Side-chain replacements in a minibinder against a CARDB domain-containing protein

The starting design is a 94-residue minibinder that sits against its target with an N-terminal loop and two helices. The target is a CARDB domain-containing protein from Thermaceae, possibly just one domain of it. All structures here are computed, so every effect on binding is a prediction rather than a measurement.

Target sequence: MRILHVCTGVMLMATSGLALQSPYHLKVLSWSCQLSPRDAWVRGTVRNIGDRPLQDVRASARVLGRGLRVATNSAPIRARILRPGETASFSVRVPTYFDSKRRCELGFRNPALIQIASLIPDPR

Starting design: QNNIFHEKMTLDQADEALVMMERSLDRLEALLKAGDKSPKALADIAWEAQQIAQIQPVLANFFAKKGKQMSKKSRKFYKKLMKRAKKLLKKAAQ

Modelled complex:
């Protein structure tokens, strides 16, 4: 079973205490992973679908190859503050040192490396 | 789908996380000083308190393991912020 991001209804009711809202703060509108011989480029746009401004959001990308090969990188999204309803682009270059068939994964984190719950569709 | 990406916090990232915690503490303090008891103000207080509570164990673990690699200034800042967090979170719970 694939769960895009961990969120429980109990946690939302216990931690927020306010209203039954989506556990997700971000929604990726579209993204792609462009593979080149020595790197991958993970690009897209993301929207704040929560009710709070988010500062210093980083897009994190992981490229998976054969034989447990993994490469990761992160970059700030193109907004220092992403307010509710706002959209920002992101572009993350992931240097790779392997040429096997590769798959890309995307996530978002704050400066403390805490994951930000996000709706992430399949890449285009 | 673990989105942690197994990235370990660097010394510079620890400093950035300290700044994030300070900003959240500043916002929480301002909210408490305003004395606004509206549902939105209470929600904002709860949000900042939750952010601080999530950052505390991350920084505590980092400083327990790698604190001696941080500058003296950063170690003092960490201790100051953890004390401040205890005080403000107690106030927010009242």

In the binder's loop, Phe5 lies across the target's strands, Glu7 forms a salt bridge with target Arg109, Asn3 makes a backbone hydrogen bond to target Gln115, and Met9 rests on target Ala112 and Leu113. From helix 1, Ala17 and Met20 cover target Asn110 to Ala112, while Arg23 pairs with target Asp56. From helix 2, Asp44 and Trp47 meet target Arg52, and Val58 touches target Ile114. Throughout, residues belong to the binder unless marked as the target's.

Variant 1. F5L+E16Y+Q54V. Phe5 covers target Ser60 to Arg62, Glu105 to Gly107 and Arg109, whereas Glu16 only grazes target Pro111 and Gln54 target Ile114. The variant is a far poorer predicted binder, so the starting design remains the current lead. It has no reliable placement on the target. Losing the broad aromatic ring is a plausible cause, although the other two replacements may contribute.

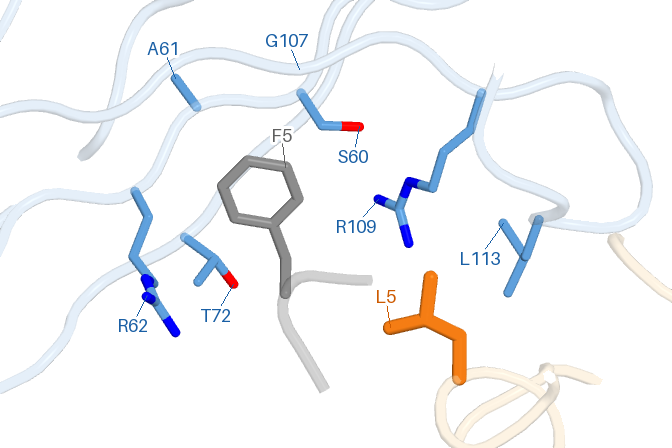
F5L laid onto the earlier pose, with the old side chain gray, the new one orange and target residues, including Ser60, Arg62 and Arg109, blue. These views use one predicted model apiece and draw its polar contacts as dashes; the text follows the consensus of the predictions, so the two can differ.

Variant 2. E7Q+M20F+W47Y. Glu7 pairs with target Arg109, Met20 rests on target Asn110 and Pro111, and Trp47 lies against target His25 and Arg52. This is a far better predicted binder and becomes the current lead. In a shifted pose, Phe20 also reaches target Asp56, Tyr47 stays on target Arg52, and Gln7 has only glancing contacts. Ile4 now meets target Arg62 and Glu105, Gln54 settles on target Ile114, and Asn3 loses its hydrogen bond. Aromatic rings often stack well against proline, which may favor Phe20, but the gain belongs to the three replacements together.

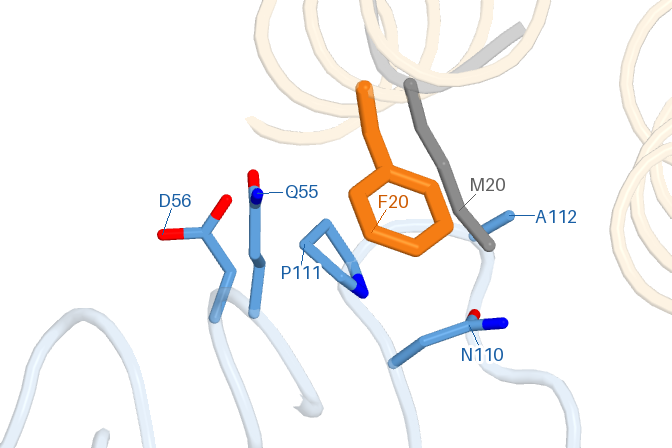
M20F beside target Gln55, Asp56, Asn110, Pro111 and Ala112.

Variant 3. I55A. Ile55, in helix 2, sits against target Ala112. This one replacement yields a much poorer predicted binder. Ala55 hardly reaches that residue, and a new backbone hydrogen bond from Asn2 to target Gln115 does not compensate. The bulk of isoleucine probably fills a nonpolar space against the target loop that a methyl group leaves open.

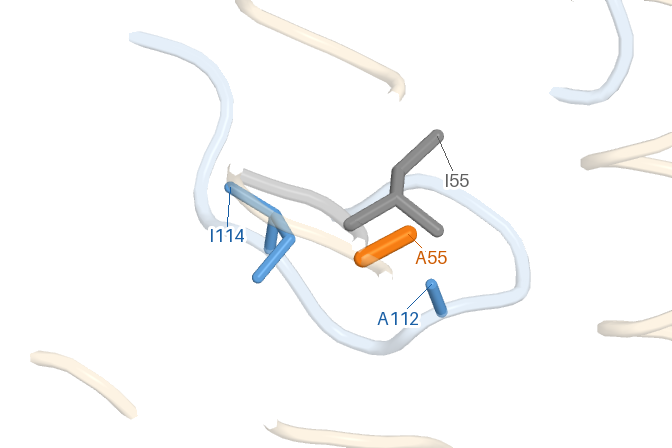
I55A with target Ala112 and Ile114.

Variant 4. F5D+M9S. Phe5 spans the strands and makes a backbone hydrogen bond to target Arg109, while Met9 covers target Ala112 and Leu113. Predicted binding is far poorer than for the current lead. The binder moves, Asp5 hydrogen-bonds to target Thr72, Ser9 finds no lasting partner, and Ile4 leaves target Arg62 and Glu105. New contacts from His6 to target Pro95 and Arg27 to target Gln55 do not make up the difference. Two small polar side chains likely cannot replace the loop's hydrophobic packing.

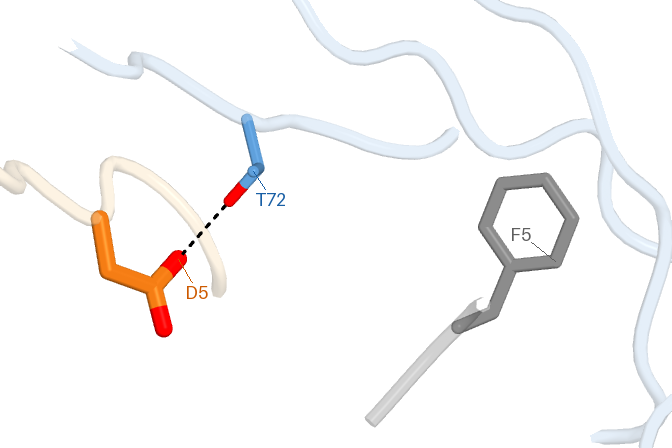
F5D near target Thr72, with the old binder laid onto the new pose.

Variant 5. F5I+F20L+R27K. Phe5 lies on the strands, Phe20 contacts target Asp56, Asn110 and Pro111, and Arg27 in helix 1 hydrogen-bonds to target Gln55. The result is a far poorer predicted binder, with a position too uncertain to read contacts from. Exchanging two flat rings for smaller branched side chains may loosen two patches at once, though no replacement is tested alone.

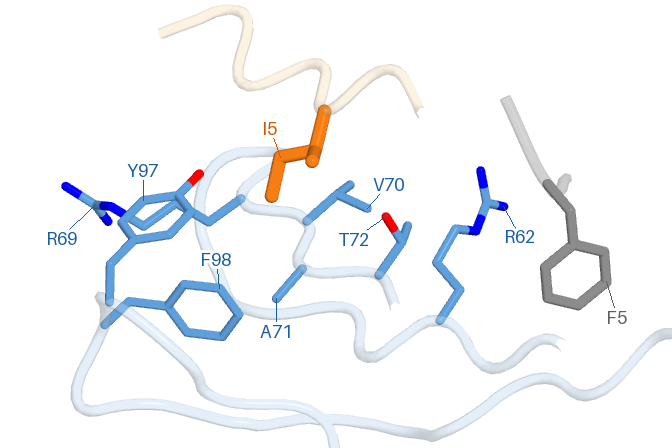
F5I laid onto the earlier pose, with target residues including Arg62, Thr72 and Tyr97.

Variant 6. D44E+Q54W. Both sites are in helix 2, where Asp44 forms a salt bridge with target Arg52 and Gln54 leans on target Ile114. The pair makes a much poorer predicted binder, and no dependable pose emerges. Glutamate keeps the charge but carries it farther out, and tryptophan may crowd the target loop. Either could be responsible.

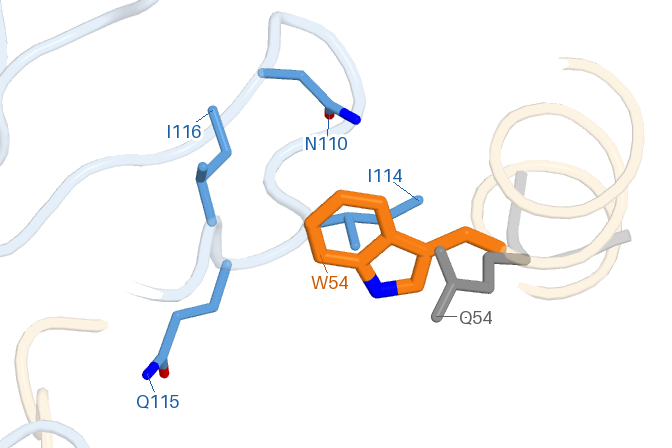
Q54W laid onto the earlier pose, near target Asn110, Ile114, Gln115 and Ile116.

Variant 7. F20Y+R27T+A53E. Phe20 rests on target Asp56, Asn110 and Pro111, Arg27 bonds to target Gln55, and Ala53 in helix 2 has no regular target partner. Predicted binding is essentially unchanged, and the current lead stays. Tyr20 keeps the ring's contacts and adds target Gln55, while neither Thr27 nor Glu53 engages the target. This suggests that position 20 accepts either ring and that the Arg27 hydrogen bond is dispensable.

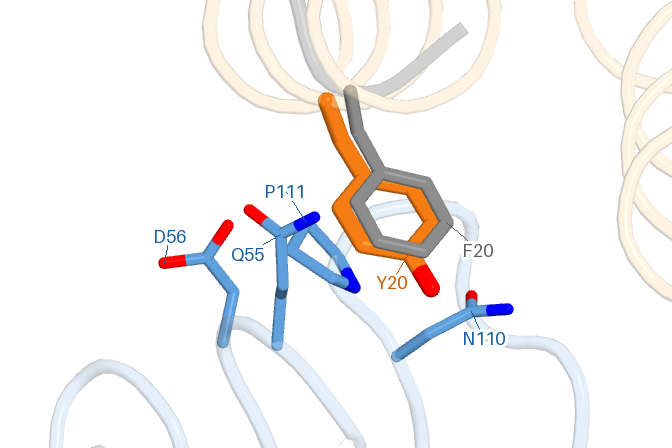
F20Y with target Gln55, Asp56, Asn110 and Pro111.

Variant 8. R27I+K37D. Arg27 hydrogen-bonds to target Gln55, and Lys37, in a loop, makes no sustained contact with the target. A better predicted binder results, and both replacements are carried forward. Ile27 only brushes target Gln55, and Asp37 stays off the interface. Ile4 trades target Arg62 and Glu105 for target Gly107, Arg109 and a backbone hydrogen bond to target Gln115. The local contacts do not explain the gain, though a less positive binder might suit this arginine-rich surface.

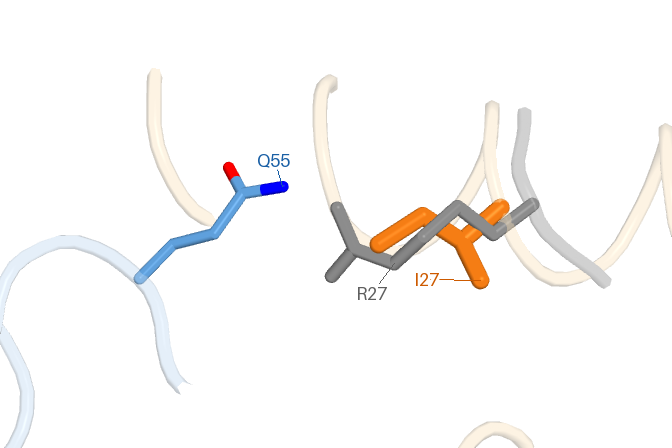
R27I next to target Gln55.

Variant 9. N3I+K40E+Y47E. Asn3 grazes target Gln115, Lys40 in helix 2 holds its positive charge near target Arg52, and Tyr47 lies against that same arginine. The variant is a far poorer predicted binder and cannot be placed with confidence. Reversing the charge at position 40 should ease repulsion, so loss of the tyrosine ring is a reasonable suspect, but the effects cannot be separated.

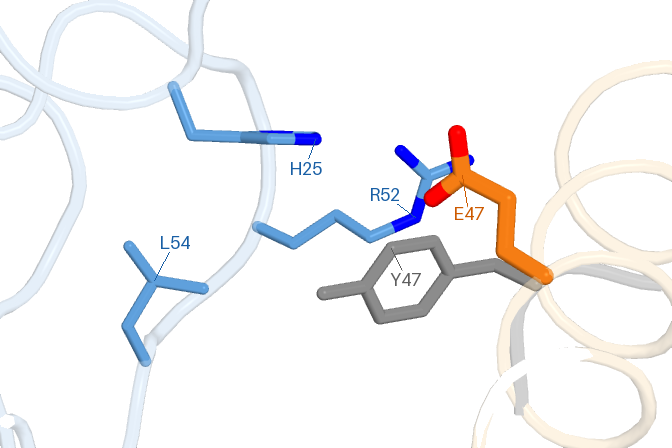
Y47E laid onto the earlier pose, beside target His25, Arg52 and Leu54.

Variant 10. N3H+F5I. Asn3 lightly touches target Gln115. Phe5 covers target Ser60 to Arg62, Thr72 and Glu105, with a backbone hydrogen bond to target Arg109. This combination is a poorer predicted binder. The pose changes, neither new residue holds a contact, and Ile4 lets go of target Gly107, Arg109 and Gln115. Isoleucine is hydrophobic too, so the site seems to depend on the shape or reach of the ring.

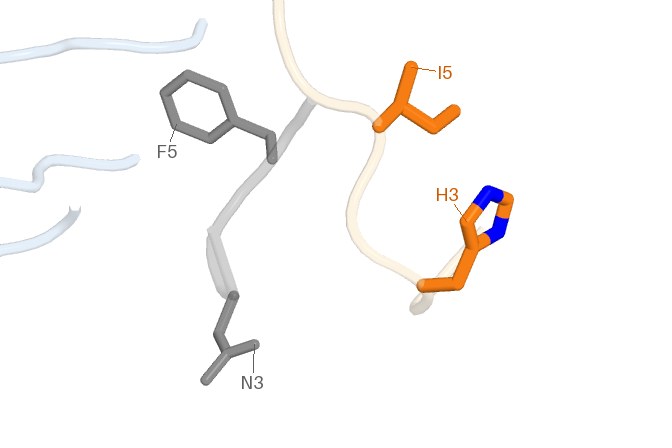
F5I+N3H with the old binder laid onto the new pose and no target residue close enough to draw.

Variant 11. M21F. Met21, in helix 1, has no persistent contact with the target. Phenylalanine here gives a poorer predicted binder. Phe21 does not engage the target either, and Gln7 loses its packing against target Arg109. The effect is presumably indirect, perhaps through a rigid ring disturbing the binder's own packing.

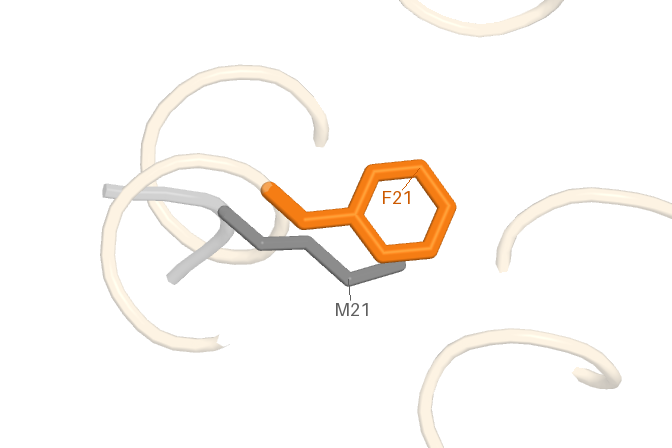
M21F, with no target residue near enough to be shown.

Variant 12. F5S+H6F. Phe5 occupies its site on the strands, and neighboring His6 just reaches target Arg109. Against the current lead, predicted binding is poorer. The binder shifts, with Phe6 lying on target Arg109 and Ser5 only skimming target Arg62 and Arg109. Ile4 loses packing, and Gln7 loses a hydrogen bond to target Ser60. A ring one position along apparently cannot stand in for Phe5.

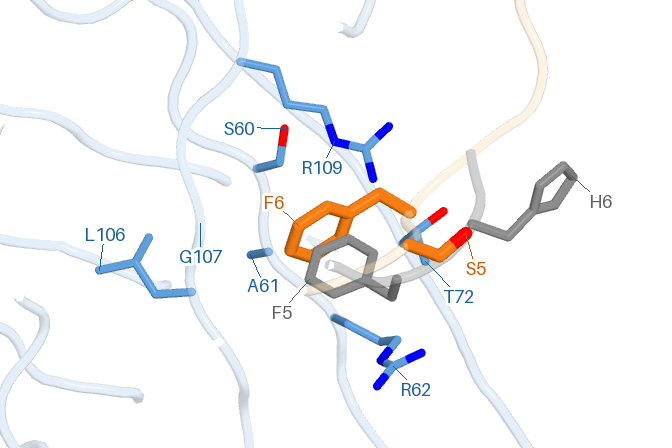
F5S+H6F with the old binder laid onto the new pose, among target residues including Ser60, Arg62 and Arg109.

Variant 13. N2Q+I4A+K40E. Asn2 brushes target Gln115, Ile4 contacts target Gly107, Arg109 and Gln115, and Lys40 sits near target Arg52. Together the replacements produce a poorer predicted binder. Gln2 hydrogen-bonds to the backbone of target Ser118 and Gln7 gains target Leu113, but Ala4 keeps only faint contacts and Glu40 forms no steady salt bridge. The cost may come from the very short side chain at position 4 or from the loss of Lys40.

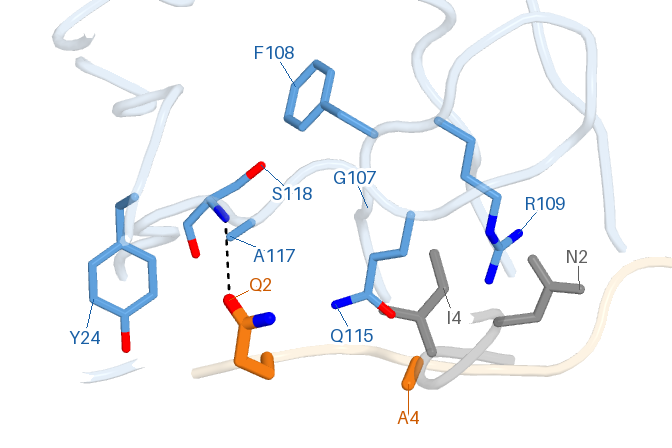
I4A+N2Q with target residues including Gly107, Arg109, Gln115 and Ser118.

Variant 14. D44E+Y47E. Asp44 and Tyr47 both engage target Arg52, by a salt bridge and by packing respectively. The variant comes out as a poorer predicted binder. Glu47 still lies against the arginine, but Glu44 scarcely reaches it, the pose shifts, and Ile4 loses its contacts. Extra negative charge is not enough here, which suggests that the geometry of a short acid beside a ring matters.

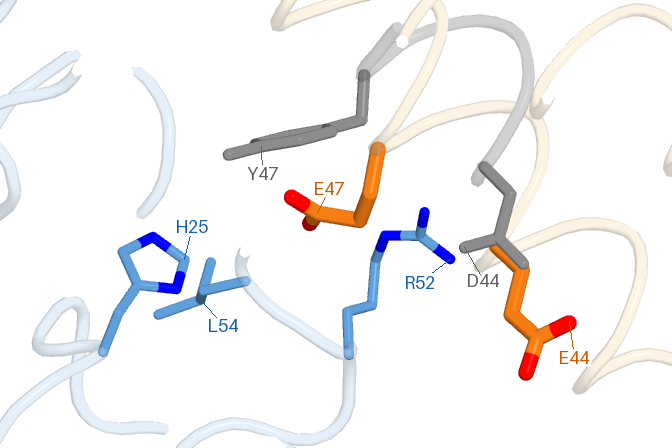
Y47E+D44E with target His25, Arg52 and Leu54.

Variant 15. P57Q. Pro57 lies within helix 2 and has no stable target contact. The variant is a better predicted binder and takes over as the current lead. Gln57 also stays off the target. Elsewhere, Phe5 exchanges target Thr72 for target Leu106, Lys40 and Asp44 come close to target Asp51, and Ile4 leaves target Gly107 and Arg109. Proline lacks the amide hydrogen that a helix uses for backbone bonding, so glutamine may make the helix more regular around Ile55 and Val58.

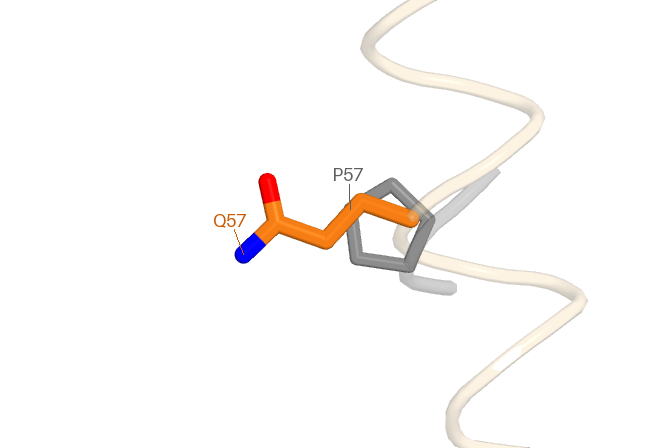
P57Q, with no target residue within drawing distance.

Variant 16. I4D. In the current lead, Ile4 contributes a backbone hydrogen bond to target Arg62. The two designs are comparable as predicted binders, and the replacement is not kept. Asp4 rests against target Gln115 instead. This position has changed partners repeatedly, and it appears not to require a hydrophobic side chain.

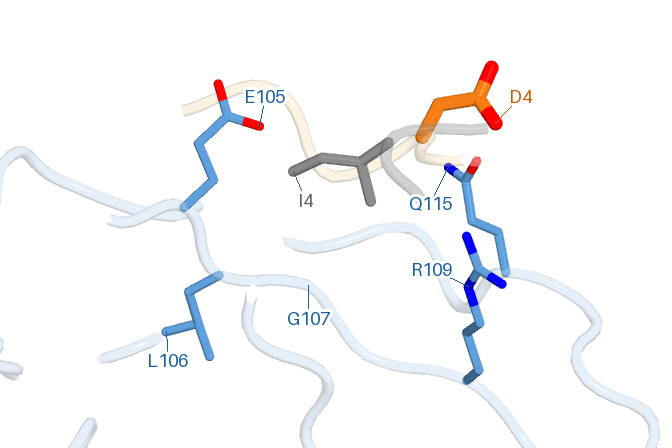
I4D with target Glu105, Leu106, Gly107, Arg109 and Gln115.

Variant 17. E16Q+R23N+D44N. Glu16 grazes target Arg58 and Pro111. Arg23 forms a salt bridge with target Asp56, lies on target Gln55 and is near target Arg80, while Asp44 pairs with target Arg52. The outcome is a much poorer predicted binder. All three amides make only light contact, both salt bridges disappear, and Lys40 no longer rests on target Asp51. The lost charge pairs probably outweigh any relief from nearby like charges.

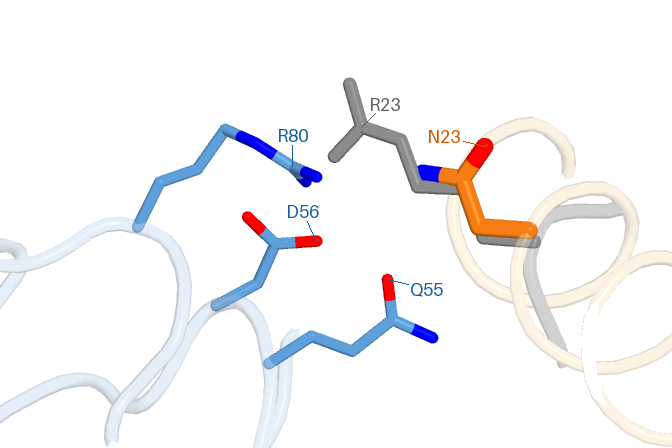
R23N with target Gln55, Asp56 and Arg80.

Variant 18. E16M+R23E+Q54M. Glu16 lightly touches target Arg58 and Pro111, Arg23 pairs with target Asp56, and Gln54 now just skims target Ile114. Predicted binding is far poorer, with no trustworthy pose. In the earlier arrangement Glu23 would face target Asp56 with a like charge, a plausible cause, although the two methionines may share the blame.

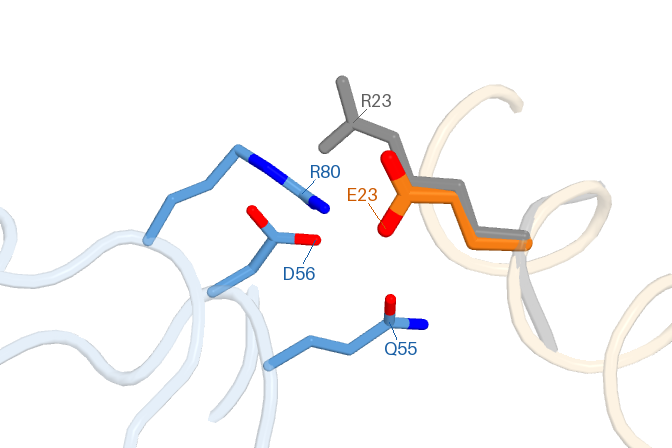
R23E laid onto the earlier pose, near target Gln55, Asp56 and Arg80.

Variant 19. R23E+K40M. Arg23 bridges to target Asp56, and Lys40 lies against target Asp51 and hydrogen-bonds to its backbone. This is a far poorer predicted binder whose placement remains unresolved. Charge reversal at position 23 again seems costly despite nearby target Arg80, but methionine also cannot donate lysine's side-chain hydrogen bond.

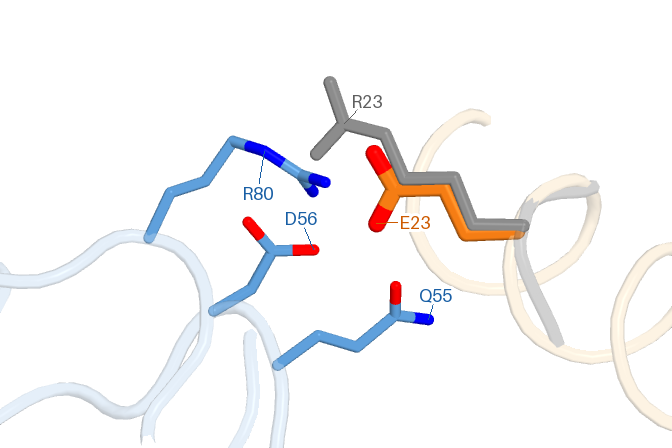
R23E from this variant laid onto the earlier pose, with target Gln55, Asp56 and Arg80.

The best design overall is variant 15, which carries E7Q+M20F+R27I+K37D+W47Y+P57Q. It is a far better predicted binder than the starting design, and its interface is modeled with confidence.

Final design: QNNIFHQKMTLDQADEALVFMERSLDILEALLKAGDDSPKALADIAYEAQQIAQIQQVLANFFAKKGKQMSKKSRKFYKKLMKRAKKLLKKAAQ

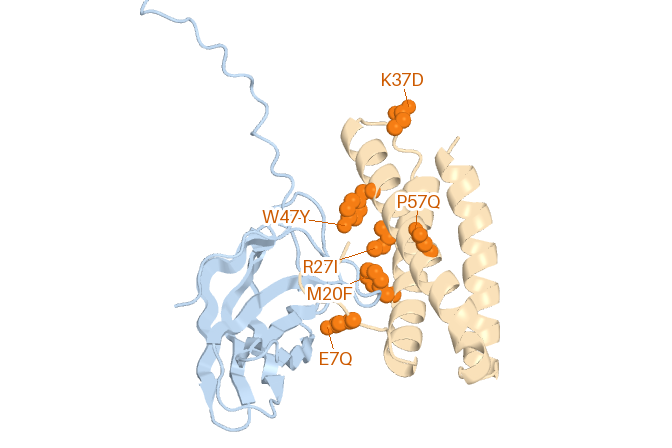
The whole final complex, with the target pale blue, the binder pale orange and side chains that differ from the start as orange spheres.

Against this target, the predictions favor aromatic rings at three sites: Phe5 across the strands, phenylalanine or tyrosine at position 20 over target Asn110 and Pro111, and Tyr47 against target His25 and Arg52. They also favor nonpolar cover for target Ala112 to Ile114, supplied by Met9, Ala17, Ile55 and Val58. The preferred polar contacts are Arg23 with target Asp56, Asp44 with target Arg52, and Lys40 with the backbone of target Asp51, while neutral Gln7 suffices to hydrogen-bond to target Arg109. Of these positions, only 55 is tested alone, so the other preferences rest on combined replacements or on modeled contacts.

Away from the main contacts, the predictions favor glutamine over proline at position 57, methionine over phenylalanine at 21, and Ile27 together with Asp37. They argue against removing or moving the Phe5 ring, trimming Ile55 to alanine, neutralizing or reversing Arg23, lengthening or neutralizing Asp44, and adding acids at 40 or 47 merely because a target arginine is near.